Engineer: The target is a type II toxin-antitoxin system RelE/ParE family toxin from Candidatus Aeolococcaceae, possibly just one domain of it: MRLLWSERALVDLGRAAEWSISQAEAVVNAMTWMAETGFSLGRHVAGAEDLYWPAPPLGVFYRVESETMHVLRVIDVRRRREPW

The starting binder is a nanobody, numbered sequentially along its chain: EVQLVESGGGLVQPGGSLRLSCAASGFTVSTANIAWFRQAPGKEREGVSGIYRPLDSTYYADSVKGRFTISSDNAKNTVYLQMNSLRPEDTAVYYCARQRPLTVSEGLRGIVFYWGKGTLVTVSS

A model of the two together, with the target as the first chain:
């Protein structure tokens, strides 16, 4: 399965790497593992096609379409307002 | 050097069992993300079973759940795939693969797995 990162997800990941390179690496390793194996670790967001993978203190929103895994956002769940 | 050597494939009748072995060198299986894949002739390679170490959890394709079991022997640095109740549609070359820990930039550039050369499993009456 292909793995594609949206422009916003790349900005999110870069911001995460500024405070913790190891947490950004954990996200990247989880997403690449899911894409290659086809085993999705995340759960569907209720009523949506989006999937959510908790990687505390980060969370990953992604979607699977036509054999492509699209990473949409990498959020910091500790923030009251998202720095998007 | 990272190496993965699969063994244990062969010809078996439907309903039979086989155990595949993946002998690893150049890394420690107890800390590595490892998965079994298979590729049938004319088909795309698919994930069969895997160990995801950050959660210490195992995963199975729906088509093999309840029939296949992944395990490891850390003393022998070896991963196994026990395959029971085999069916003709399980016929494939089976590959063992290890995900290398990636930096952010490496992961953004693509998927980096080390692959074995495979072992053939034929299920036929």
């Amino acid at each position: 399965m292909r793995l594609l990162w949206s422009e916003r997800a790349l900005v999110d990941l870069g911001r995460a790497a500024e405070w913790s390179i190891s947490q950004a690496e954990a996200v990247v390793n989880a997403m690449t593992w899911m894409a290659e194996t086809g085993f999705s670790l995340g759960r569907h967001v209720a009523g949506a096609e989006d999937l959510y993978w908790p990687a505390p203190p980060l969370g990953v929103f992604y979607r699977v379409e036509s054999e492509t895994m699209h990473v949409l956002r990498v959020i910091d769940v500790r923030r009251r307002r998202e720095p998007w | 050097e990272v190496q993965l050597v699969e063994s244990g494939g062969g010809l078996v009748q439907p309903g039979g069992s086989l155990r595949l072995s993946c002998a690893a060198s150049g890394f420690t299986v107890s800390t590595a993300n490892i998965a079994w894949f298979r590729q049938a002739p004319g088909k795309e390679r698919e994930g069969v079973s895997g160990i995801y170490r950050p959660l210490d959890s195992t995963y199975y394709a729906d088509s093999v759940k309840g029939r296949f079991t992944i395990s490891s022997d850390n003393a022998k640095n070896t991963v196994y795939l026990q395959m029971n109740s085999l069916r003709p549609e399980d016929t494939a070359v089976y590959y063992c693969a290890r995900q290398r820990p990636l930096t952010v930039s490496e992961g953004l550039r693509g998927i980096v797995f080390y692959w074995g050369k495979g072992t053939l499993v034929t299920v036929s009456s």

Where does it sit?

Analyst: It lies along a helical stretch bearing target Glu25, Val28, Asn29, Thr32, Trp33 and Glu36, covered mostly by its CDR3 loop. CDR2 reaches the target's loop residues Phe39 and Leu41 and strand residue Trp53. All structures and outcomes here are computed predictions, untested by experiment.

Engineer: What does Y59N do in CDR2?

Analyst: It gives a predicted gain and becomes the running best. Binder Tyr59 rests on target Trp33, Phe39 and Leu41, whereas asparagine keeps only Phe39. Binder Ala35 now meets target Trp33, so removing the ring may let the surfaces settle closer.

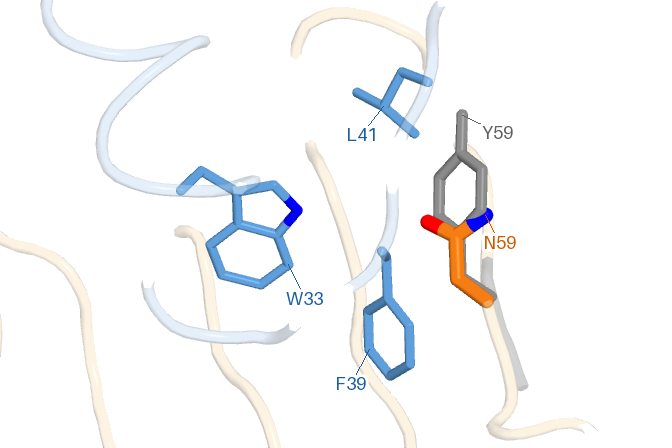
Y59N beside target Trp33, Phe39 and Leu41, with the old side chain gray, the new one orange and target residues blue. Only one of the repeated predictions is pictured each time, with dashes for its possible hydrogen bonds; a bond that most other predictions lack is treated as absent in the text.

Engineer: And V104W, in CDR3?

Analyst: Predicted binding is about unchanged, so valine stays. Valine touches target Leu13, Ala24, Glu25 and Val28. Tryptophan trades Val28 for Ala17 and Ile21 and adds a backbone hydrogen bond to Glu25. Binder Gln99 and Leu102 lose target Thr32, however, which may offset the wider reach.

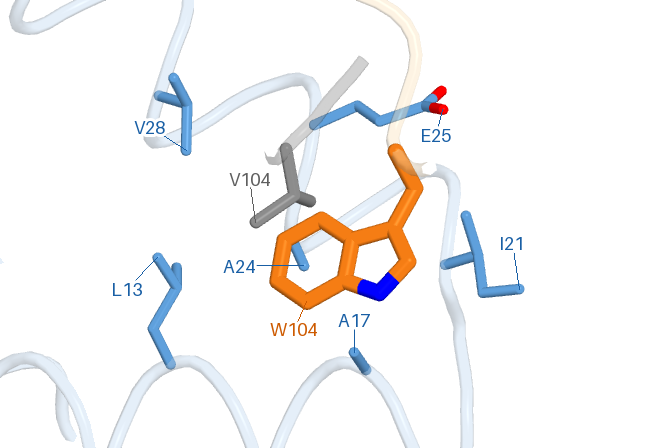
V104W with target Leu13, Ala17, Ile21, Ala24, Glu25 and Val28.

Engineer: How does N33H with Y52F fare?

Analyst: The pair is predicted to bind more weakly and is dropped. In CDR1, histidine lies against target Trp33 as asparagine does. In CDR2, phenylalanine keeps tyrosine's contacts with target Ala30, Trp33 and Leu41. These unchanged contacts don't explain the loss.

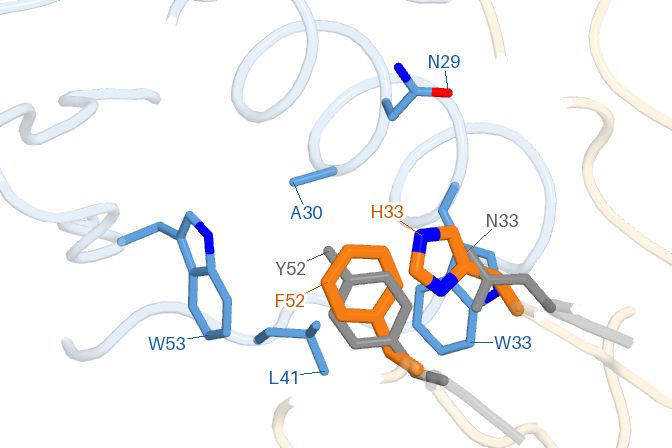
N33H and Y52F near target Asn29, Ala30, Trp33, Leu41 and Trp53.

Engineer: What about V104A and F113Y, both in CDR3?

Analyst: They bring a large predicted loss. Alanine gives up valine's packing and only grazes target Glu25. Binder Phe113 contacts target Trp33 and Glu36, but tyrosine retains just Glu36. Less buried nonpolar surface is a plausible cause, though either mutation could be responsible.

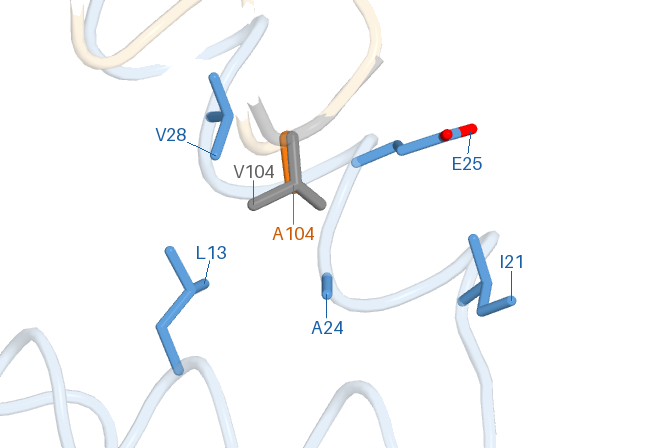
V104A with target Leu13, Ile21, Ala24, Glu25 and Val28.

Engineer: What happens with I51P and L102T?

Analyst: The predicted loss is large, and the binder has no reliable placement. In the running best, CDR2's Ile51 brushes target Trp33, while CDR3's Leu102 touches target Thr32 and hydrogen bonds to Asn29 through its backbone. Proline removes a backbone hydrogen bond donor and might distort CDR2, but that is conjecture.

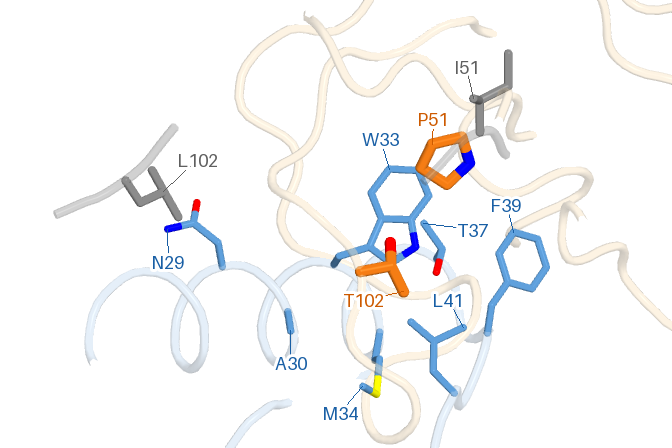
I51P and L102T, overlaid on the earlier design's pose, near target Asn29, Trp33 and Phe39.

Engineer: Take G107A with V112I, both in CDR3.

Analyst: That trial is a predicted loss. Binder Gly107 skims target Val28 and Thr32, and alanine's methyl group settles on Val28. Binder Val112 sits against Thr32, yet the longer isoleucine finds no stable contact. Perhaps the extra bulk shifts the loop.

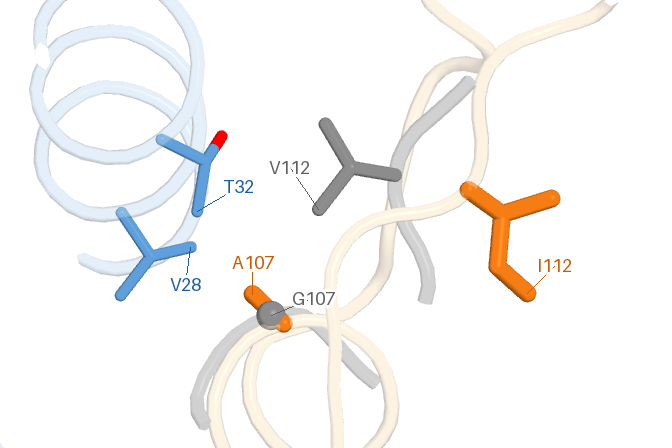
G107A and V112I beside target Val28 and Thr32.

Engineer: And I51L with F113Y?

Analyst: This variant is predicted to bind more weakly. Leucine, like isoleucine, hardly reaches target Trp33, and this time binder Tyr113 preserves phenylalanine's contacts with both Trp33 and Glu36. The contacts offer no explanation, and the running best still carries only Y59N.

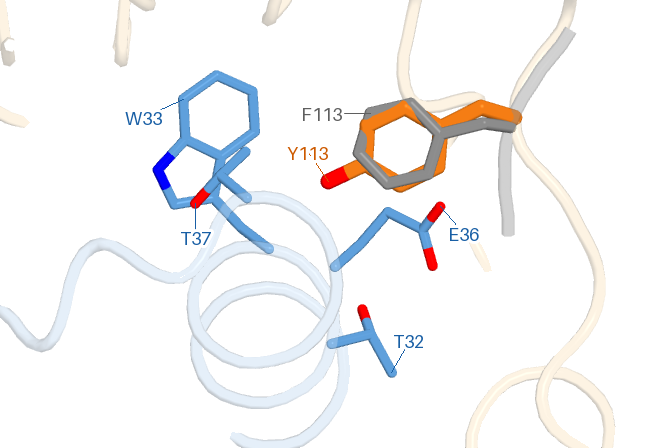
F113Y with target Thr32, Trp33, Glu36 and Thr37.

Engineer: What comes of V104L with V112A?

Analyst: The pair is predicted to bind more tightly, and both join the running best. Compared with valine, binder Leu104 leaves target Leu13 and Val28, keeps Ala24 and Glu25, reaches Ile21 and adds a backbone hydrogen bond to Glu25. Binder Ala112 only brushes target Thr32, which binder Gln99 and Leu102 also release.

Leucine's length may suit the nonpolar patch at Ile21. But tryptophan reaches it and forms the same bond with no predicted gain, so the smaller residue at 112 may matter too.

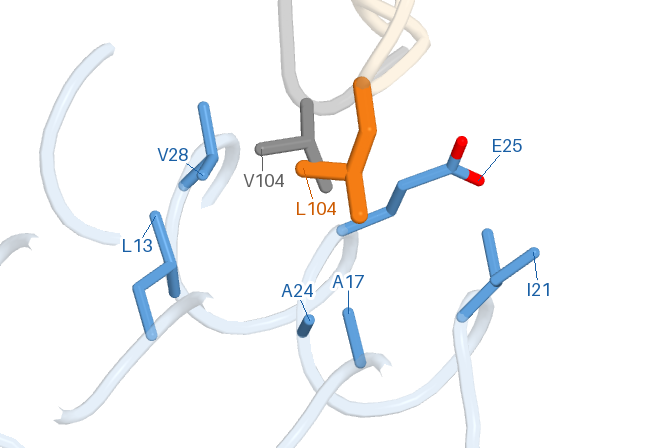
V104L among target Leu13, Ala17, Ile21, Ala24, Glu25 and Val28.

Engineer: How about G50A with A112L?

Analyst: A large predicted loss follows. In CDR2, alanine presses on target Trp33 and Phe39, which glycine scarcely touches. Binder Leu112 loses alanine's light contact with target Thr32 and has no lasting partner. The added packing at 50 could really be crowding, though the leucine may also be at fault.

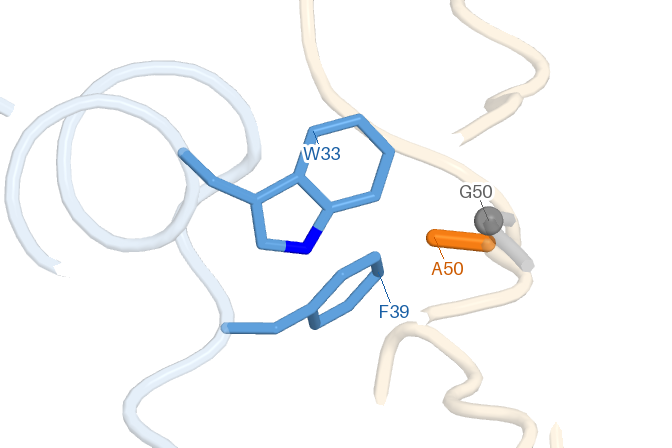
G50A beside target Trp33 and Phe39.

Engineer: And G50E with Y52F?

Analyst: This is predicted to bind much more weakly. Unlike glycine, glutamate lies against target Trp33 and Phe39, and it hydrogen bonds to Trp33. Binder Phe52 matches tyrosine's contacts with target Trp33, Leu41 and Trp53. Burying a charge among aromatic rings may cost more than the bond repays, and both replacements of Gly50 are consistent with limited room.

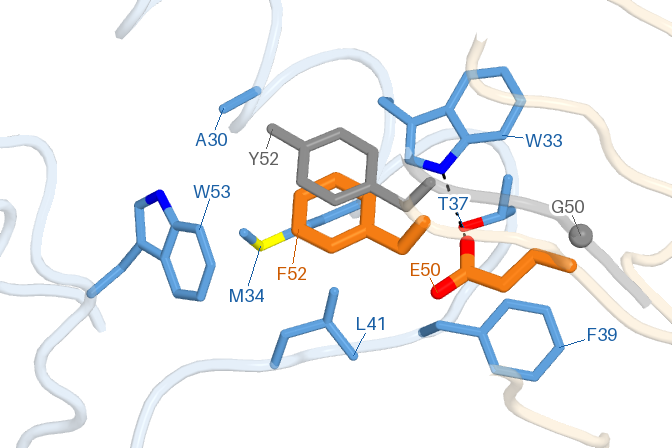
G50E and Y52F with target Trp33, Phe39, Leu41 and Trp53.

Engineer: What does Y52F do alongside L102M?

Analyst: The result is a predicted loss. Phenylalanine keeps tyrosine's partners and adds target Ala30. Methionine lacks binder Leu102's backbone hydrogen bond to target Asn29, making only glancing contact with it and Glu25. The missing bond may matter, but every variant carrying Y52F has lost ground, so the tyrosine hydroxyl might too.

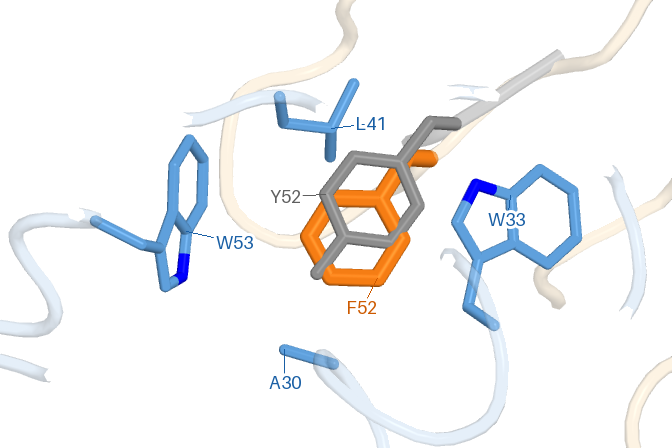
Y52F with target Ala30, Trp33, Leu41 and Trp53.

Engineer: What about N59D with L104R?

Analyst: They give a large predicted loss, with no dependable bound arrangement. Both put charge at nonpolar contacts: binder Asn59 lies on target Phe39, and binder Leu104 on target Ile21 and Ala24, as well as Glu25. Stripping water from those charges could be costly, even with Glu25 near the arginine.

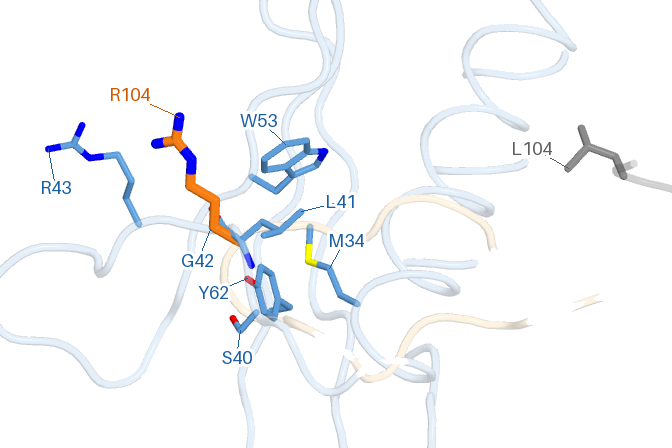
L104R, overlaid on the earlier design's pose, with target Leu41, Arg43, Trp53 and Tyr62.

Engineer: How do L55F and L104I compare with the running best?

Analyst: They are predicted to bind more weakly. In CDR2, phenylalanine simply takes over leucine's contact with target Trp53. Binder Ile104 regains target Val28 but loses Ile21 and the backbone hydrogen bond to Glu25. Isoleucine branches next to the backbone, like valine, which may explain their similar contacts.

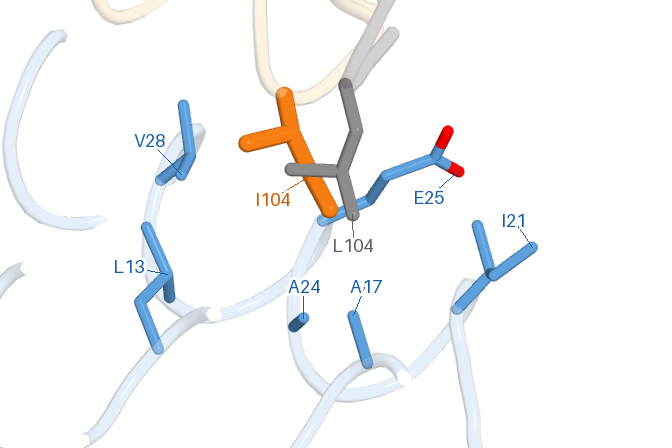
L104I near target Ile21, Ala24, Glu25 and Val28.

Engineer: And I51F with Q99R?

Analyst: The predicted loss is large. Binder Phe51 stays as marginal to target Trp33 as isoleucine. In CDR3, arginine retains glutamine's Trp33 contact and its hydrogen bond to the backbone of target Asn29, and adds packing on Asn29. The contacts don't account for this, though a buried charge or strain within the binder could.

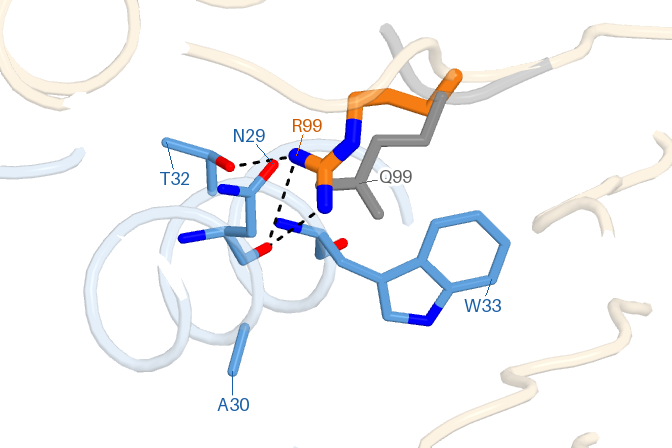
Q99R with target Asn29, Ala30, Thr32 and Trp33.

Engineer: What is the effect of L108I with F113L, in CDR3?

Analyst: It is a predicted loss. Binder Ile108 adds target Leu10 and Leu13 to leucine's contact with Trp5. At 113, leucine keeps target Glu36 but loses Trp33, and binder Leu104 stops packing against target Glu25. Contacts gained at the edge may not replace an aromatic ring against Trp33.

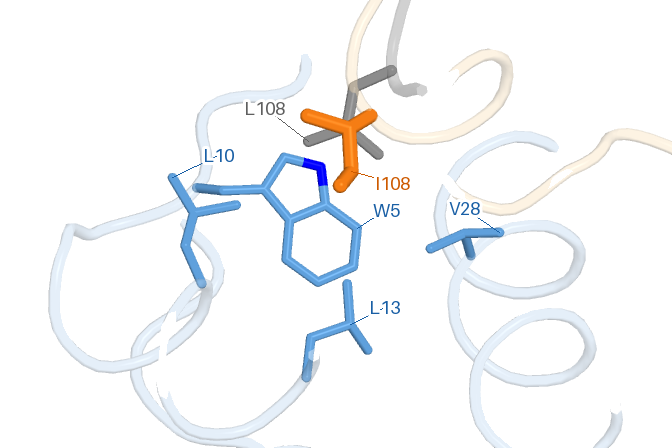
L108I with target Trp5, Leu10, Leu13 and Val28.

Engineer: What about P101L with I111P, also in CDR3?

Analyst: Together they yield a predicted gain and enter the running best. Binder Leu101 rests on target Asn29, which proline only grazes. At 111, neither isoleucine nor proline has a persistent target contact. Binder Leu104 loses target Ala24, and binder Leu108 leaves target Trp5. Better coverage of Asn29 or a loop stiffened by Pro111 could be responsible, and this trial can't separate them.

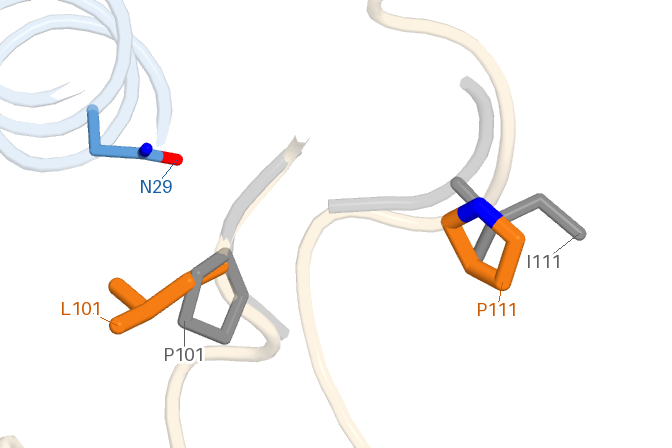
P101L and I111P with target Asn29.

Engineer: And L101Y on its own?

Analyst: Predicted binding holds about level, so leucine stays. Tyrosine keeps the contact with target Asn29, extends to Glu25 and hydrogen bonds to the backbone of Ala26. That bond may merely replace one with water.

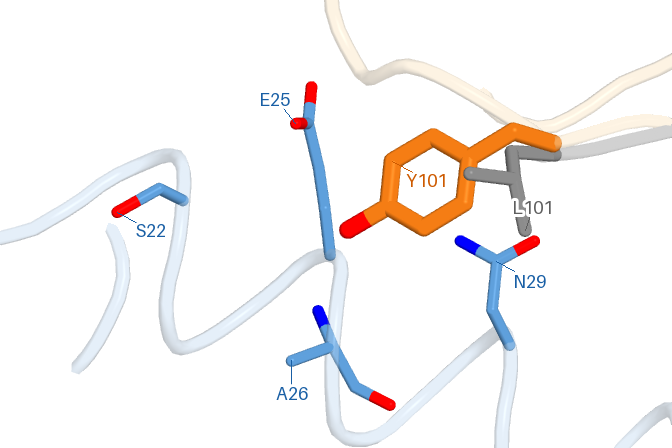
L101Y with target Ser22, Glu25, Ala26 and Asn29.

Engineer: How does A35F with S105N do?

Analyst: It is predicted to bind far more weakly, and its position on the target is uncertain. In the running best, CDR1's Ala35 sits against target Trp33, while CDR3's Ser105 just brushes target Glu25. A phenyl ring may not fit where a methyl group already meets Trp33, though the asparagine's share is unknown.

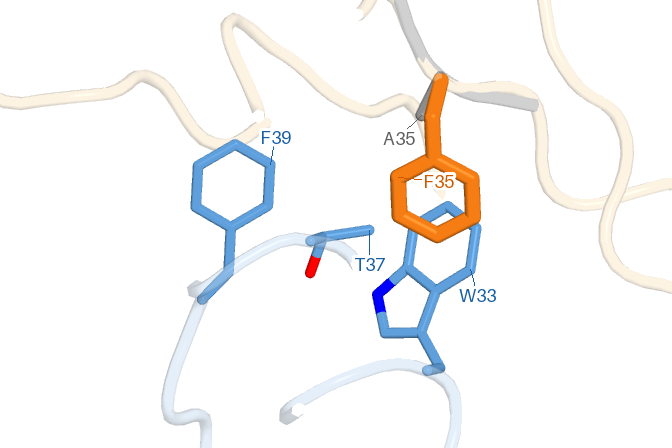
A35F, overlaid on the earlier design's pose, with target Trp33, Thr37 and Phe39.

Engineer: Which design comes out best overall?

Analyst: The one carrying Y59N, P101L, V104L, I111P and V112A, which has a confidently modelled interface and is predicted to bind much more tightly than the start: EVQLVESGGGLVQPGGSLRLSCAASGFTVSTANIAWFRQAPGKEREGVSGIYRPLDSTNYADSVKGRFTISSDNAKNTVYLQMNSLRPEDTAVYYCARQRLLTLSEGLRGPAFYWGKGTLVTVSS

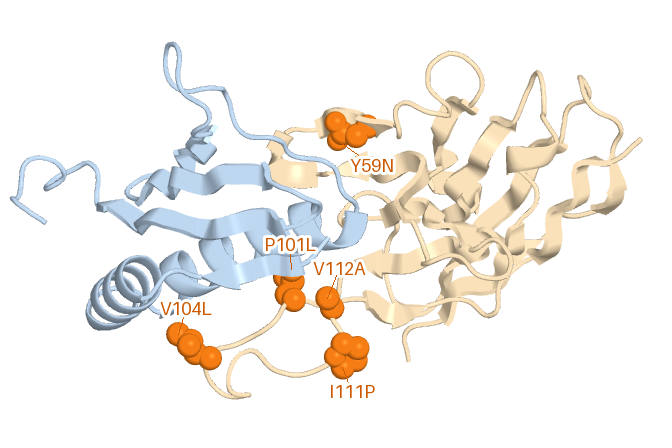
The final complex, target pale blue and binder pale orange, with side chains that differ from the start as orange spheres.

Engineer: So what does this target want from a binder?

Analyst: The predictions favor a close fit around target Trp33, supplied by binder Asn33, Ala35, Tyr52, Gln99 and Phe113, with small residues at 35 and 50 and aromatic ones at 52 and 113. Beside it, binder Asn59 is preferred to tyrosine against target Phe39, Leu55 covers target Leu41 and Trp53, and framework Phe37 meets target Glu36 and Thr37.

Along the helix, they favor hydrogen bonds to target Asn29 from binder Gln99 and the Leu102 backbone, with leucine or tyrosine at 101. Binder Leu104 reaches target Ile21 and bonds to Glu25 through its backbone, while Leu108 rests on target Val28. Proline at 111 and alanine at 112 accompany predicted gains despite making little contact.

They disfavor new charges at binder positions 50, 59, 99 and 104, extra bulk at 35, 50 and 112, and replacing Ile51, Tyr52, Leu102 or Phe113. Those cautions come from paired mutations, so individual blame is uncertain. Extra contacts alone are no reason to expect tighter binding.